Side-chain replacements in a minibinder against a bacterial dehydratase

The binder covers a largely hydrophobic surface formed by a helix, a neighbouring strand and adjoining loops of the (3R)-hydroxymyristoyl-[ACP] dehydratase from Lactobacillales.

Target sequence: MKSFFQGHFLENPVMPGALILETLAQAGSILILKSDEFQGKTAYIGGINKAKFRQKVLPGDTLKLSFEITKIKGTVGTAEAKATVEDKIAAECEFTFIVGDQ

Starting binder, 74 residues: DEEVIREIVRVFRRRAPGFEVLRVEIVETDAARARREAARRAGRRPPPAAIGLRLEIVARAKDNMPAALRLPLQ

A model of the two together, with the target as the first chain:
């Protein structure tokens, strides 16, 4: 049954933008949790806003990724995420994150 | 923050194996630096360190990346 995992990729294919953005969010949570304000806590992605997927990523492409924390208010924050190939946006979004005890 | 960077590389290797990570940096944005320096000149407490940090990653899509790793049309 694990071989059917690839089935959810059978929809009309675009470059792996959502996979890239999700991976970047997981990496970004490490950055959030290492900050002095949130040491020892857990970060959750509470929402994804303004998601855009504009270009395919092909084998051999160099992908430049950025994750920037732009707001923090209490336990809720906002981060901007972007992926580019040759200075053109391949995927971008805004993450809302929530910091909690677990 | 070498430990933080190593953890970030591990996340990418695990979740995006079709990509080779070439570089990971944690940088302070120009705007955040300007705010911190302005606070210092004014004798104020600097803003929270997390705001204005940017994680930058350069990765290469592998030549053997499986075609089945595609995303739904958005």
């Amino acid at each position: 049954m694990k071989s059917f995992f690839q089935g959810h990729f059978l929809e009309n294919p675009v470059m792996p933008g959502a996979l890239i953005l999700e991976t970047l969010a997981q990496a970004g949570s490490i950055l959030i949790l290492k900050s002095d304000e949130f040491q020892g806590k857990t970060a959750y992605i509470g929402g994804i806003n303004k998601a855009k997927f504009r270009q395919k990523v092909l084998p051999g492409d160099t992908l430049k990724l950025s994750f920037e924390i732009t707001k923090i208010k209490g336990t809720v924050g906002t981060a901007e995420a972007k992926a580019t190939v040759e200075d053109k946006i391949a995927a971008e979004c805004e993450f809302t994150f929530i910091v909690g005890d677990q | 923050d070498e430990e933080v960077i190593r953890e970030i590389v591990r996340v990418f290797r695990r979740r995006a194996p079709g990509f080779e990570v070439l570089r990971v940096e944690i940088v302070e944005t120009d705007a955040a630096r300007a705010r911190r320096e302005a606070a210092r000149r004014a004798g104020r407490r600097p803003p929270p360190a997390a705001i204005g940090l940017r994680l930058e990653i350069v990765a290469r899509a592998k030549d053997n990346m499986p075609a089945a790793l595609r995303l739904p049309l958005q």

The binder's first helix lies against the target helix, and its second strand pairs with the target strand through backbone hydrogen bonds. Every structure, and every gain, loss or tie described here, is computed rather than measured. Each variant is made from and compared with the template, the best design so far.

1. R15Y with L71I leaves the score essentially unchanged. Helical Arg15 forms a salt bridge with target Glu22, whereas tyrosine only grazes the target helix. In the C-terminal loop, position 71 loses its contact with target Pro16. Neither interaction appears essential.

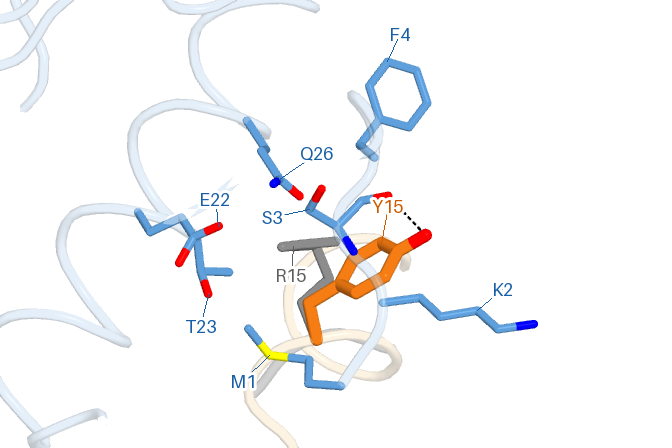
R15Y near target Glu22, Thr23 and Gln26, with the old side chain gray, the new one orange and target residues blue. Dashes in these pictures mark polar contacts in a single prediction; the text counts only contacts that most of the models share.

2. The variant with I51Q and A61F is superior by the score. Loop residue Gln51 keeps isoleucine's contact with target Ile72, adds a hydrogen bond to its backbone and reaches Lys71. Ending the second strand, Phe61 extends alanine's contact with target Pro59 to Pro16, Val57 and Leu58, a nonpolar patch suited to an aromatic ring. Either replacement may be responsible, and both enter the template.

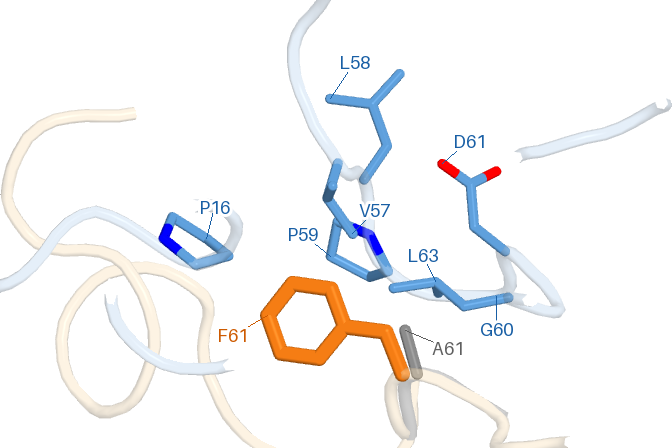
A61F beside target Pro16, Val57, Leu58 and Pro59.

3. Q51L and P72V together make no appreciable difference to the score. Leu51 forfeits the hydrogen bond but touches target Thr70 as well as Lys71 and Ile72, perhaps compensating. In the binder's terminal loop, Val72 loses proline's contact with target Pro13.

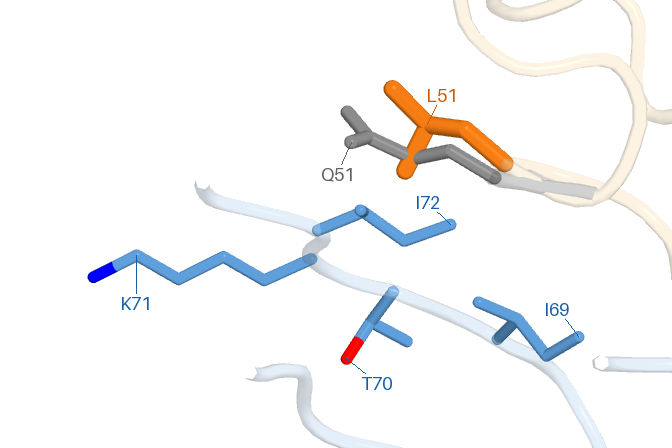
Q51L beside target Thr70, Lys71 and Ile72.

4. By the score, V11A with Q51Y is inferior. Helical Val11 rests against target Gln26 and Ala27, while the shorter alanine merely brushes Ile30. Tyr51 hydrogen-bonds to the backbone of target Thr70 instead of Ile72, and the binder moves. Thinner packing between the helices is a plausible cause.

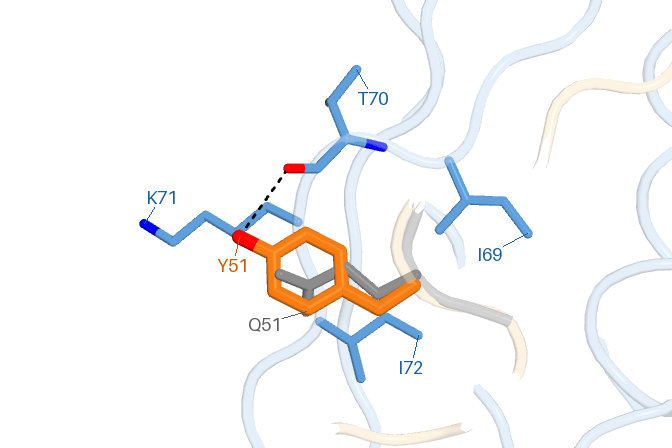
Q51Y beside target Thr70, Lys71 and Ile72.

5. Combining L55K and Q74L gives a markedly inferior score. Leu55, on the second strand, contacts target Ala27; lysine instead hydrogen-bonds to Leu31 and Ser35 in an altered pose. The binder's last residue loses target Lys56. A charge probably suits the hydrophobic seam between target helix and strand poorly.

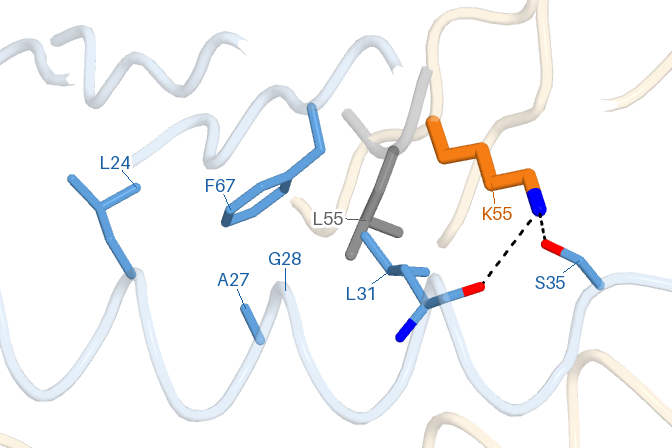
L55K near target Ala27, Leu31, Ser35 and Phe67.

6. V4D with I26M scores about level with the template. Helical Val4 only skims target Ile30, whereas aspartate contacts it and forms a salt bridge with Lys34. Met26, on the first strand, meets target Leu31 as isoleucine does. The added charge pair brings no net benefit, possibly because it is exposed to water.

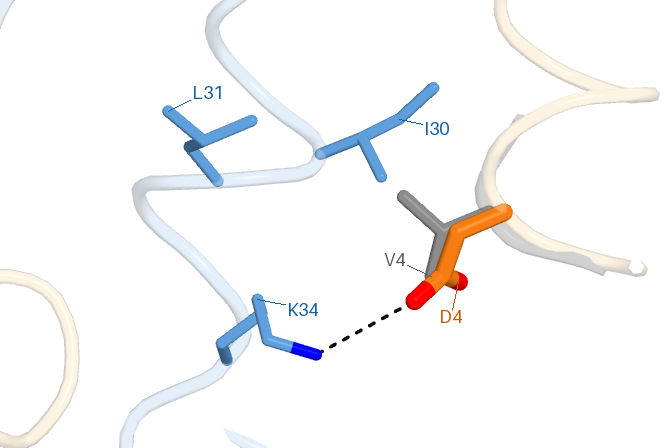
V4D near target Ile30 and Lys34.

7. The F12D and A59V variant is far inferior by the score. Helical Phe12 lies among target Ile20, Thr23, Leu24, Ala27 and Leu65; aspartate holds none of them, and the binder is displaced. Val59, on the second strand, adds side-chain contact with target Leu63. Exchanging a well-packed ring for a charge is likely the greater cost.

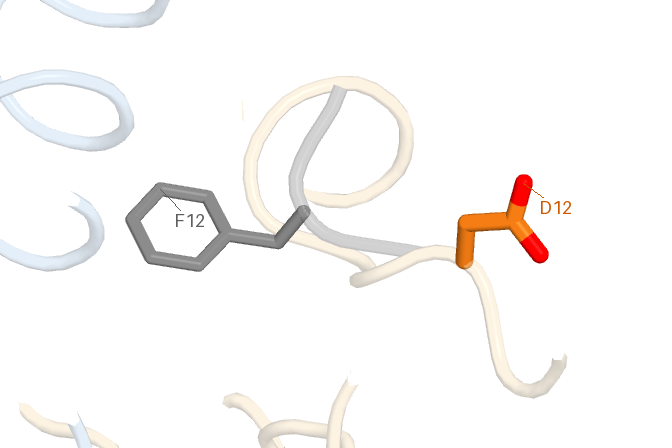
F12D, with the old binder laid onto the new pose and no target residue close enough to be drawn.

8. R54Y with L73R proves inferior by the score. On the second strand, tyrosine preserves Arg54's contacts with target Ser66 and Glu68 but cannot form its salt bridge to the latter, which may explain the decline. In the terminal loop, Arg73 loses leucine's faint contact with target Met15.

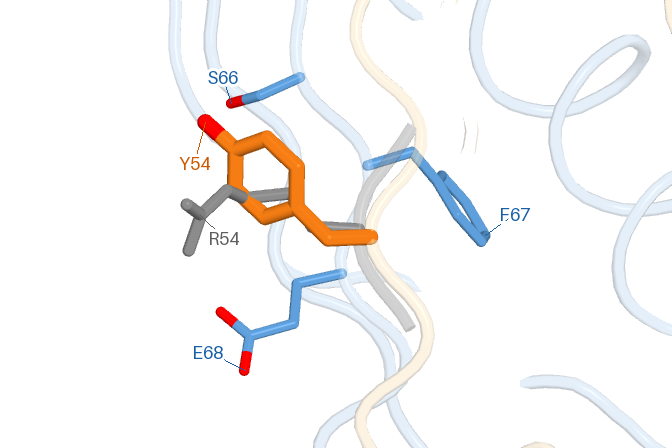
R54Y beside target Ser66, Phe67 and Glu68.

9. Pairing E56T with L73A yields a superior score. Glu56, on the second strand, scarcely reaches target Leu65, whereas threonine sits against Lys64; its branched side chain also generally favors strands. Ala73 has no lasting target contact, and binder Ala49 gains a backbone hydrogen bond to target Ser35. The two contributions cannot be separated, and both replacements join the template.

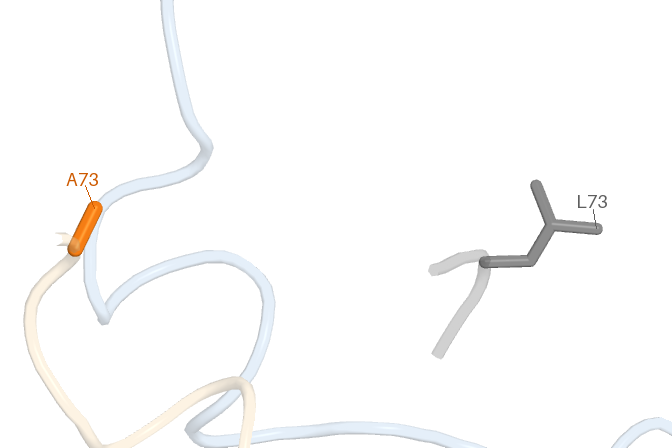
L73A, with the old binder laid onto the new pose and no target residue close enough to be drawn.

10. A50L with A59M is inferior to this new template by the score. Loop residue Leu50 extends alanine's contact with target Ile32 to Phe38, Ile69 and Ile72, but loses the backbone hydrogen bond to Ser35. Met59 reaches target Leu63 and Leu65, while binder Val11 loses target Gln26 and Ala27. The extra bulk may unseat the binder's helix.

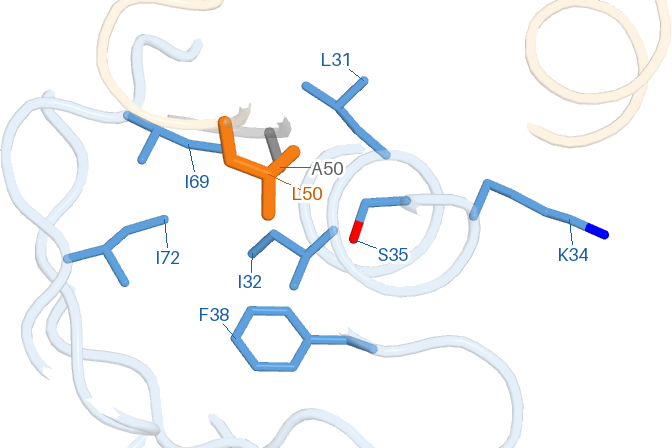
A50L among target Ile32, Ser35, Phe38, Ile69 and Ile72.

11. The score for V11F with A59M is inferior. Phe11 adds target Thr23 to valine's contacts, and Met59 again meets target Leu63 and Leu65, but binder Ile8 loses target Ala27. Larger side chains may hold the helices apart.

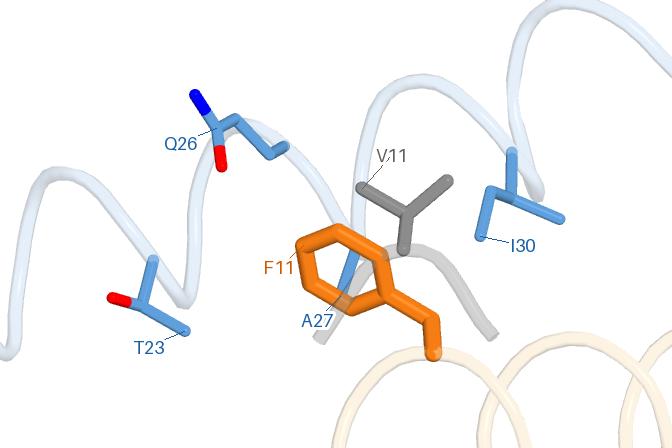
V11F against target Thr23, Gln26, Ala27 and Ile30.

12. With P48N and Q51D, the score is about the same. Asn48 retains proline's contact with target Ile72, touches Phe38 and hydrogen-bonds to Ser35 and Glu37. Asp51 keeps the hydrogen bond to the backbone of target Ile72. This loop seems to tolerate small polar side chains.

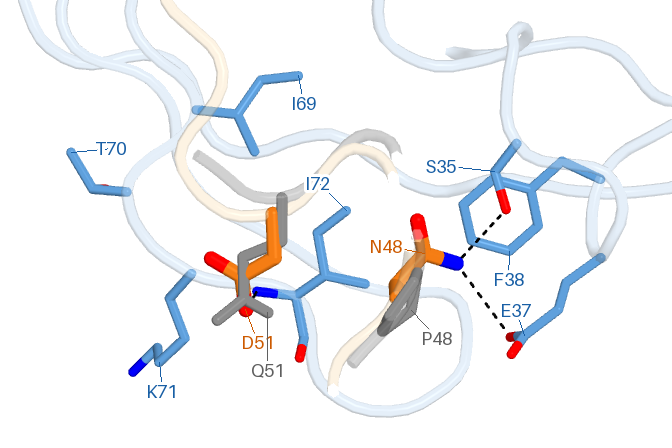
P48N and Q51D near target Ser35, Glu37, Phe38, Lys71 and Ile72.

13. E7M and A50V make a variant inferior by the score. Helical Met7 contacts target Ile30 as glutamate does. Val50 reaches target Ile69 and Ile72, but the backbone hydrogen bonds from binder positions 49 and 50 to target Ser35 both disappear. As with leucine, enlargement appears to disturb this loop.

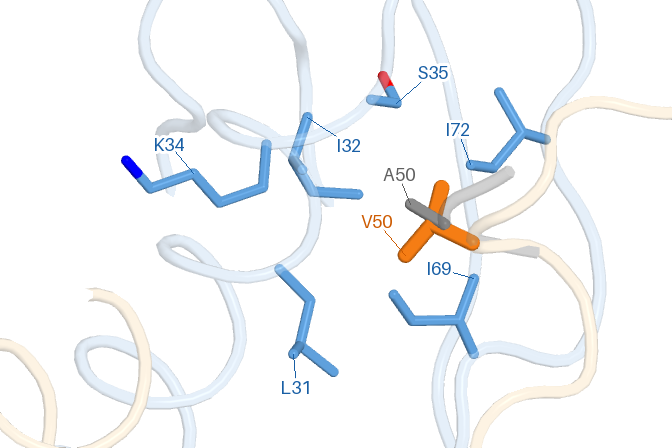
A50V near target Ile32, Ser35, Ile69 and Ile72.

14. V4T with M65G gives an inferior score. Threonine keeps Val4's contact with target Lys34, and loop position 65 has no persistent target contact before or after. Binder Ile8 and Val11 both lose target Ala27, but the contacts at the replaced positions do not explain the result.

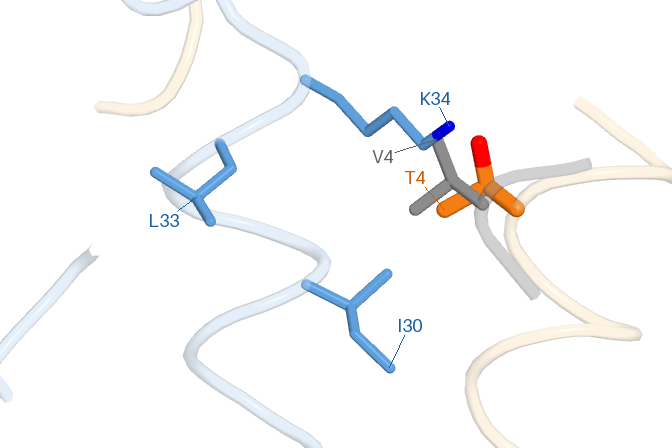
V4T near target Ile30, Leu33 and Lys34.

15. F12L together with L55T is greatly inferior by the score. Leu12 retains target Thr23 but loses Ala27 and Leu65. Thr55 keeps its backbone pairing but lacks leucine's side-chain contacts with target Leu31 and Phe67. Both replacements shrink the hydrophobic centre of the interface, the probable cause.

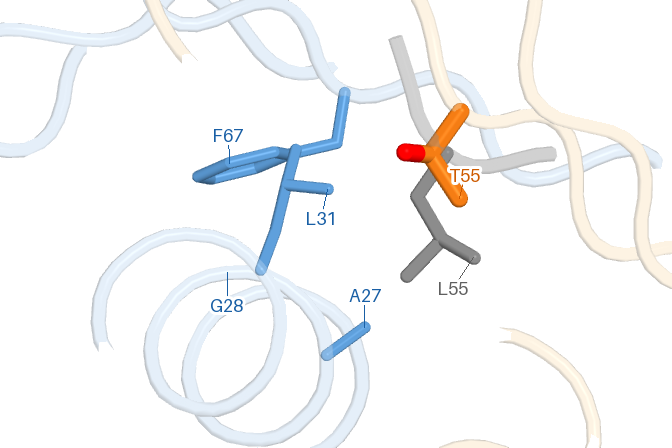
L55T near target Ala27, Leu31 and Phe67.

16. The score rates P48K with Q51L as inferior. Lys48 keeps target Ile72, touches Phe38 and forms a salt bridge with Glu37. Leu51 gains target Ile69 but loses the hydrogen bond to Ile72. Because Q51L is tolerated in variant 3, the lysine or the combination may be responsible, although the templates differ.

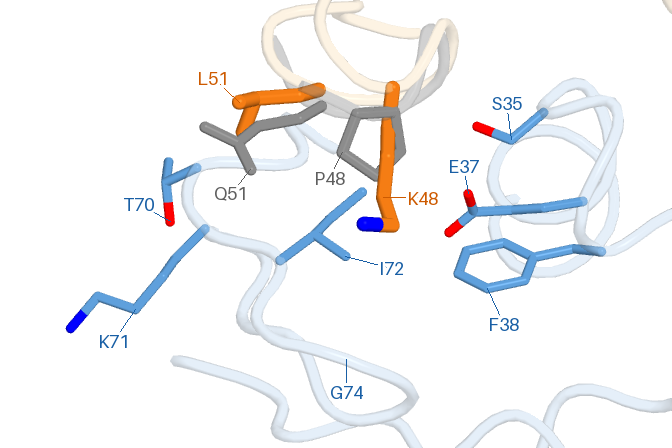
P48K and Q51L near target Glu37, Phe38, Thr70, Lys71 and Ile72.

17. L53I with I57A, both on the second strand, is inferior by the score. Position 53 exchanges target Lys34 for Leu31, and Ala57 still touches target Leu65, though with less side chain to bury. The binder's preceding loop loses both hydrogen bonds to target Ser35, which may contribute.

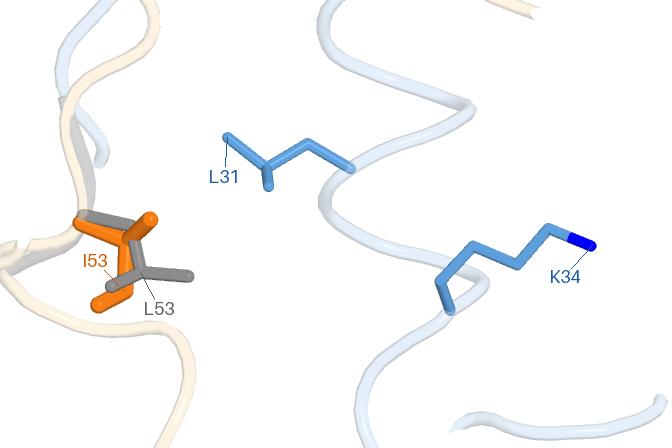
L53I beside target Leu31 and Lys34.

18. G52N with A59L produces a far inferior score. Gly52 begins the second strand, pairing with the backbone of target Ile69; asparagine loses that bond. Leu59 reaches target Leu63 and Leu65, while binder Val11 loses its hold on the target helix. Either added side chain could disrupt the close fit.

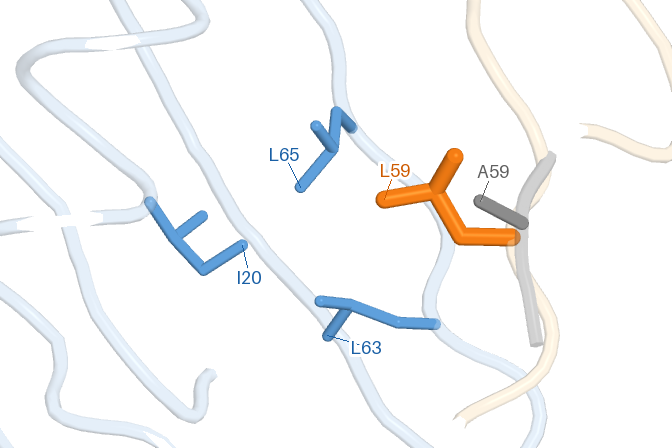
A59L near target Ile20, Leu63 and Leu65.

19. By the score, G52A with A59V is inferior. Even alanine at position 52 loses the pairing with target Ile69, suggesting a need for glycine's small size or backbone freedom. Val59 adds contact with target Leu63 and Leu65. Every enlargement of Ala59 accompanies a decline, although none is tested alone.

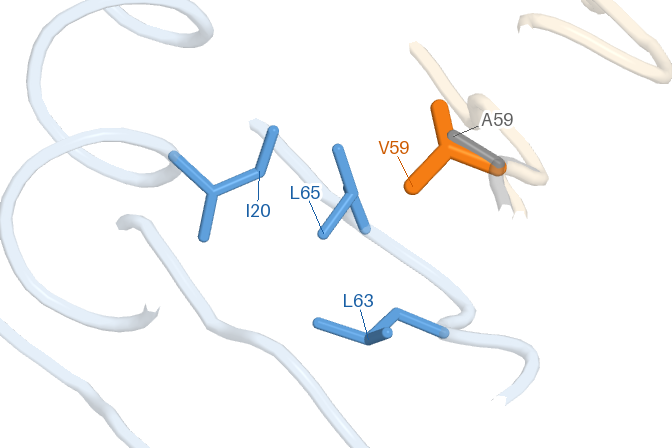
A59V near target Ile20, Leu63 and Leu65.

The best design overall is variant 9, carrying I51Q, E56T, A61F and L73A. It is far superior to the starting binder by the score, and its interface is predicted with confidence.

Final binder: DEEVIREIVRVFRRRAPGFEVLRVEIVETDAARARREAARRAGRRPPPAAQGLRLTIVARFKDNMPAALRLPAQ

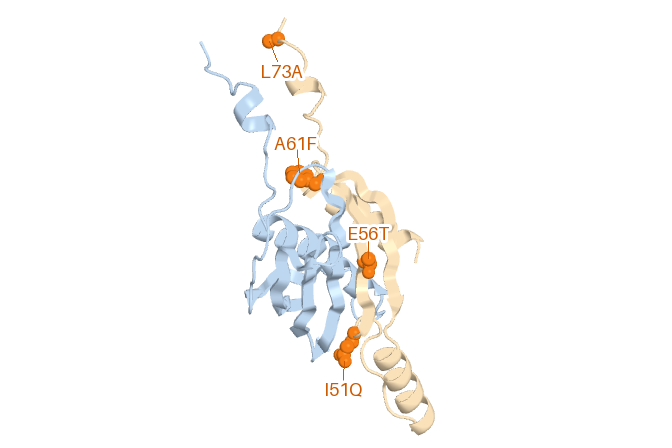
The final complex, with the target pale blue, the binder pale orange and side chains that differ from the start as orange spheres.

Although the replacements are tested only in pairs, the predictions favor a consistent arrangement. A binder strand pairs with the target backbone from Gly60 to Ile69, and hydrophobic side chains fill the adjacent seam: aromatic Phe12 against target Thr23, Ala27 and Leu65, Leu55 against target Leu31 and Phe67, and Ile57 against target Leu65. Medium-sized Val11 fits the target helix. Around this centre, the predictions favor an aromatic ring at binder position 61 for target Val57 to Pro59, threonine at 56 beside target Lys64, arginine at 54 opposite target Glu68, and a side chain at 51 that can hydrogen-bond to the backbone of target Ile72.

They disfavor charged or smaller residues at binder positions 12 and 55, and anything larger than Ala50, Gly52 or Ala59. New peripheral salt bridges bring no evident gain in predicted binding, and additional contacts do not appear to repay the loss of backbone hydrogen bonds to target Ser35 or Ile69.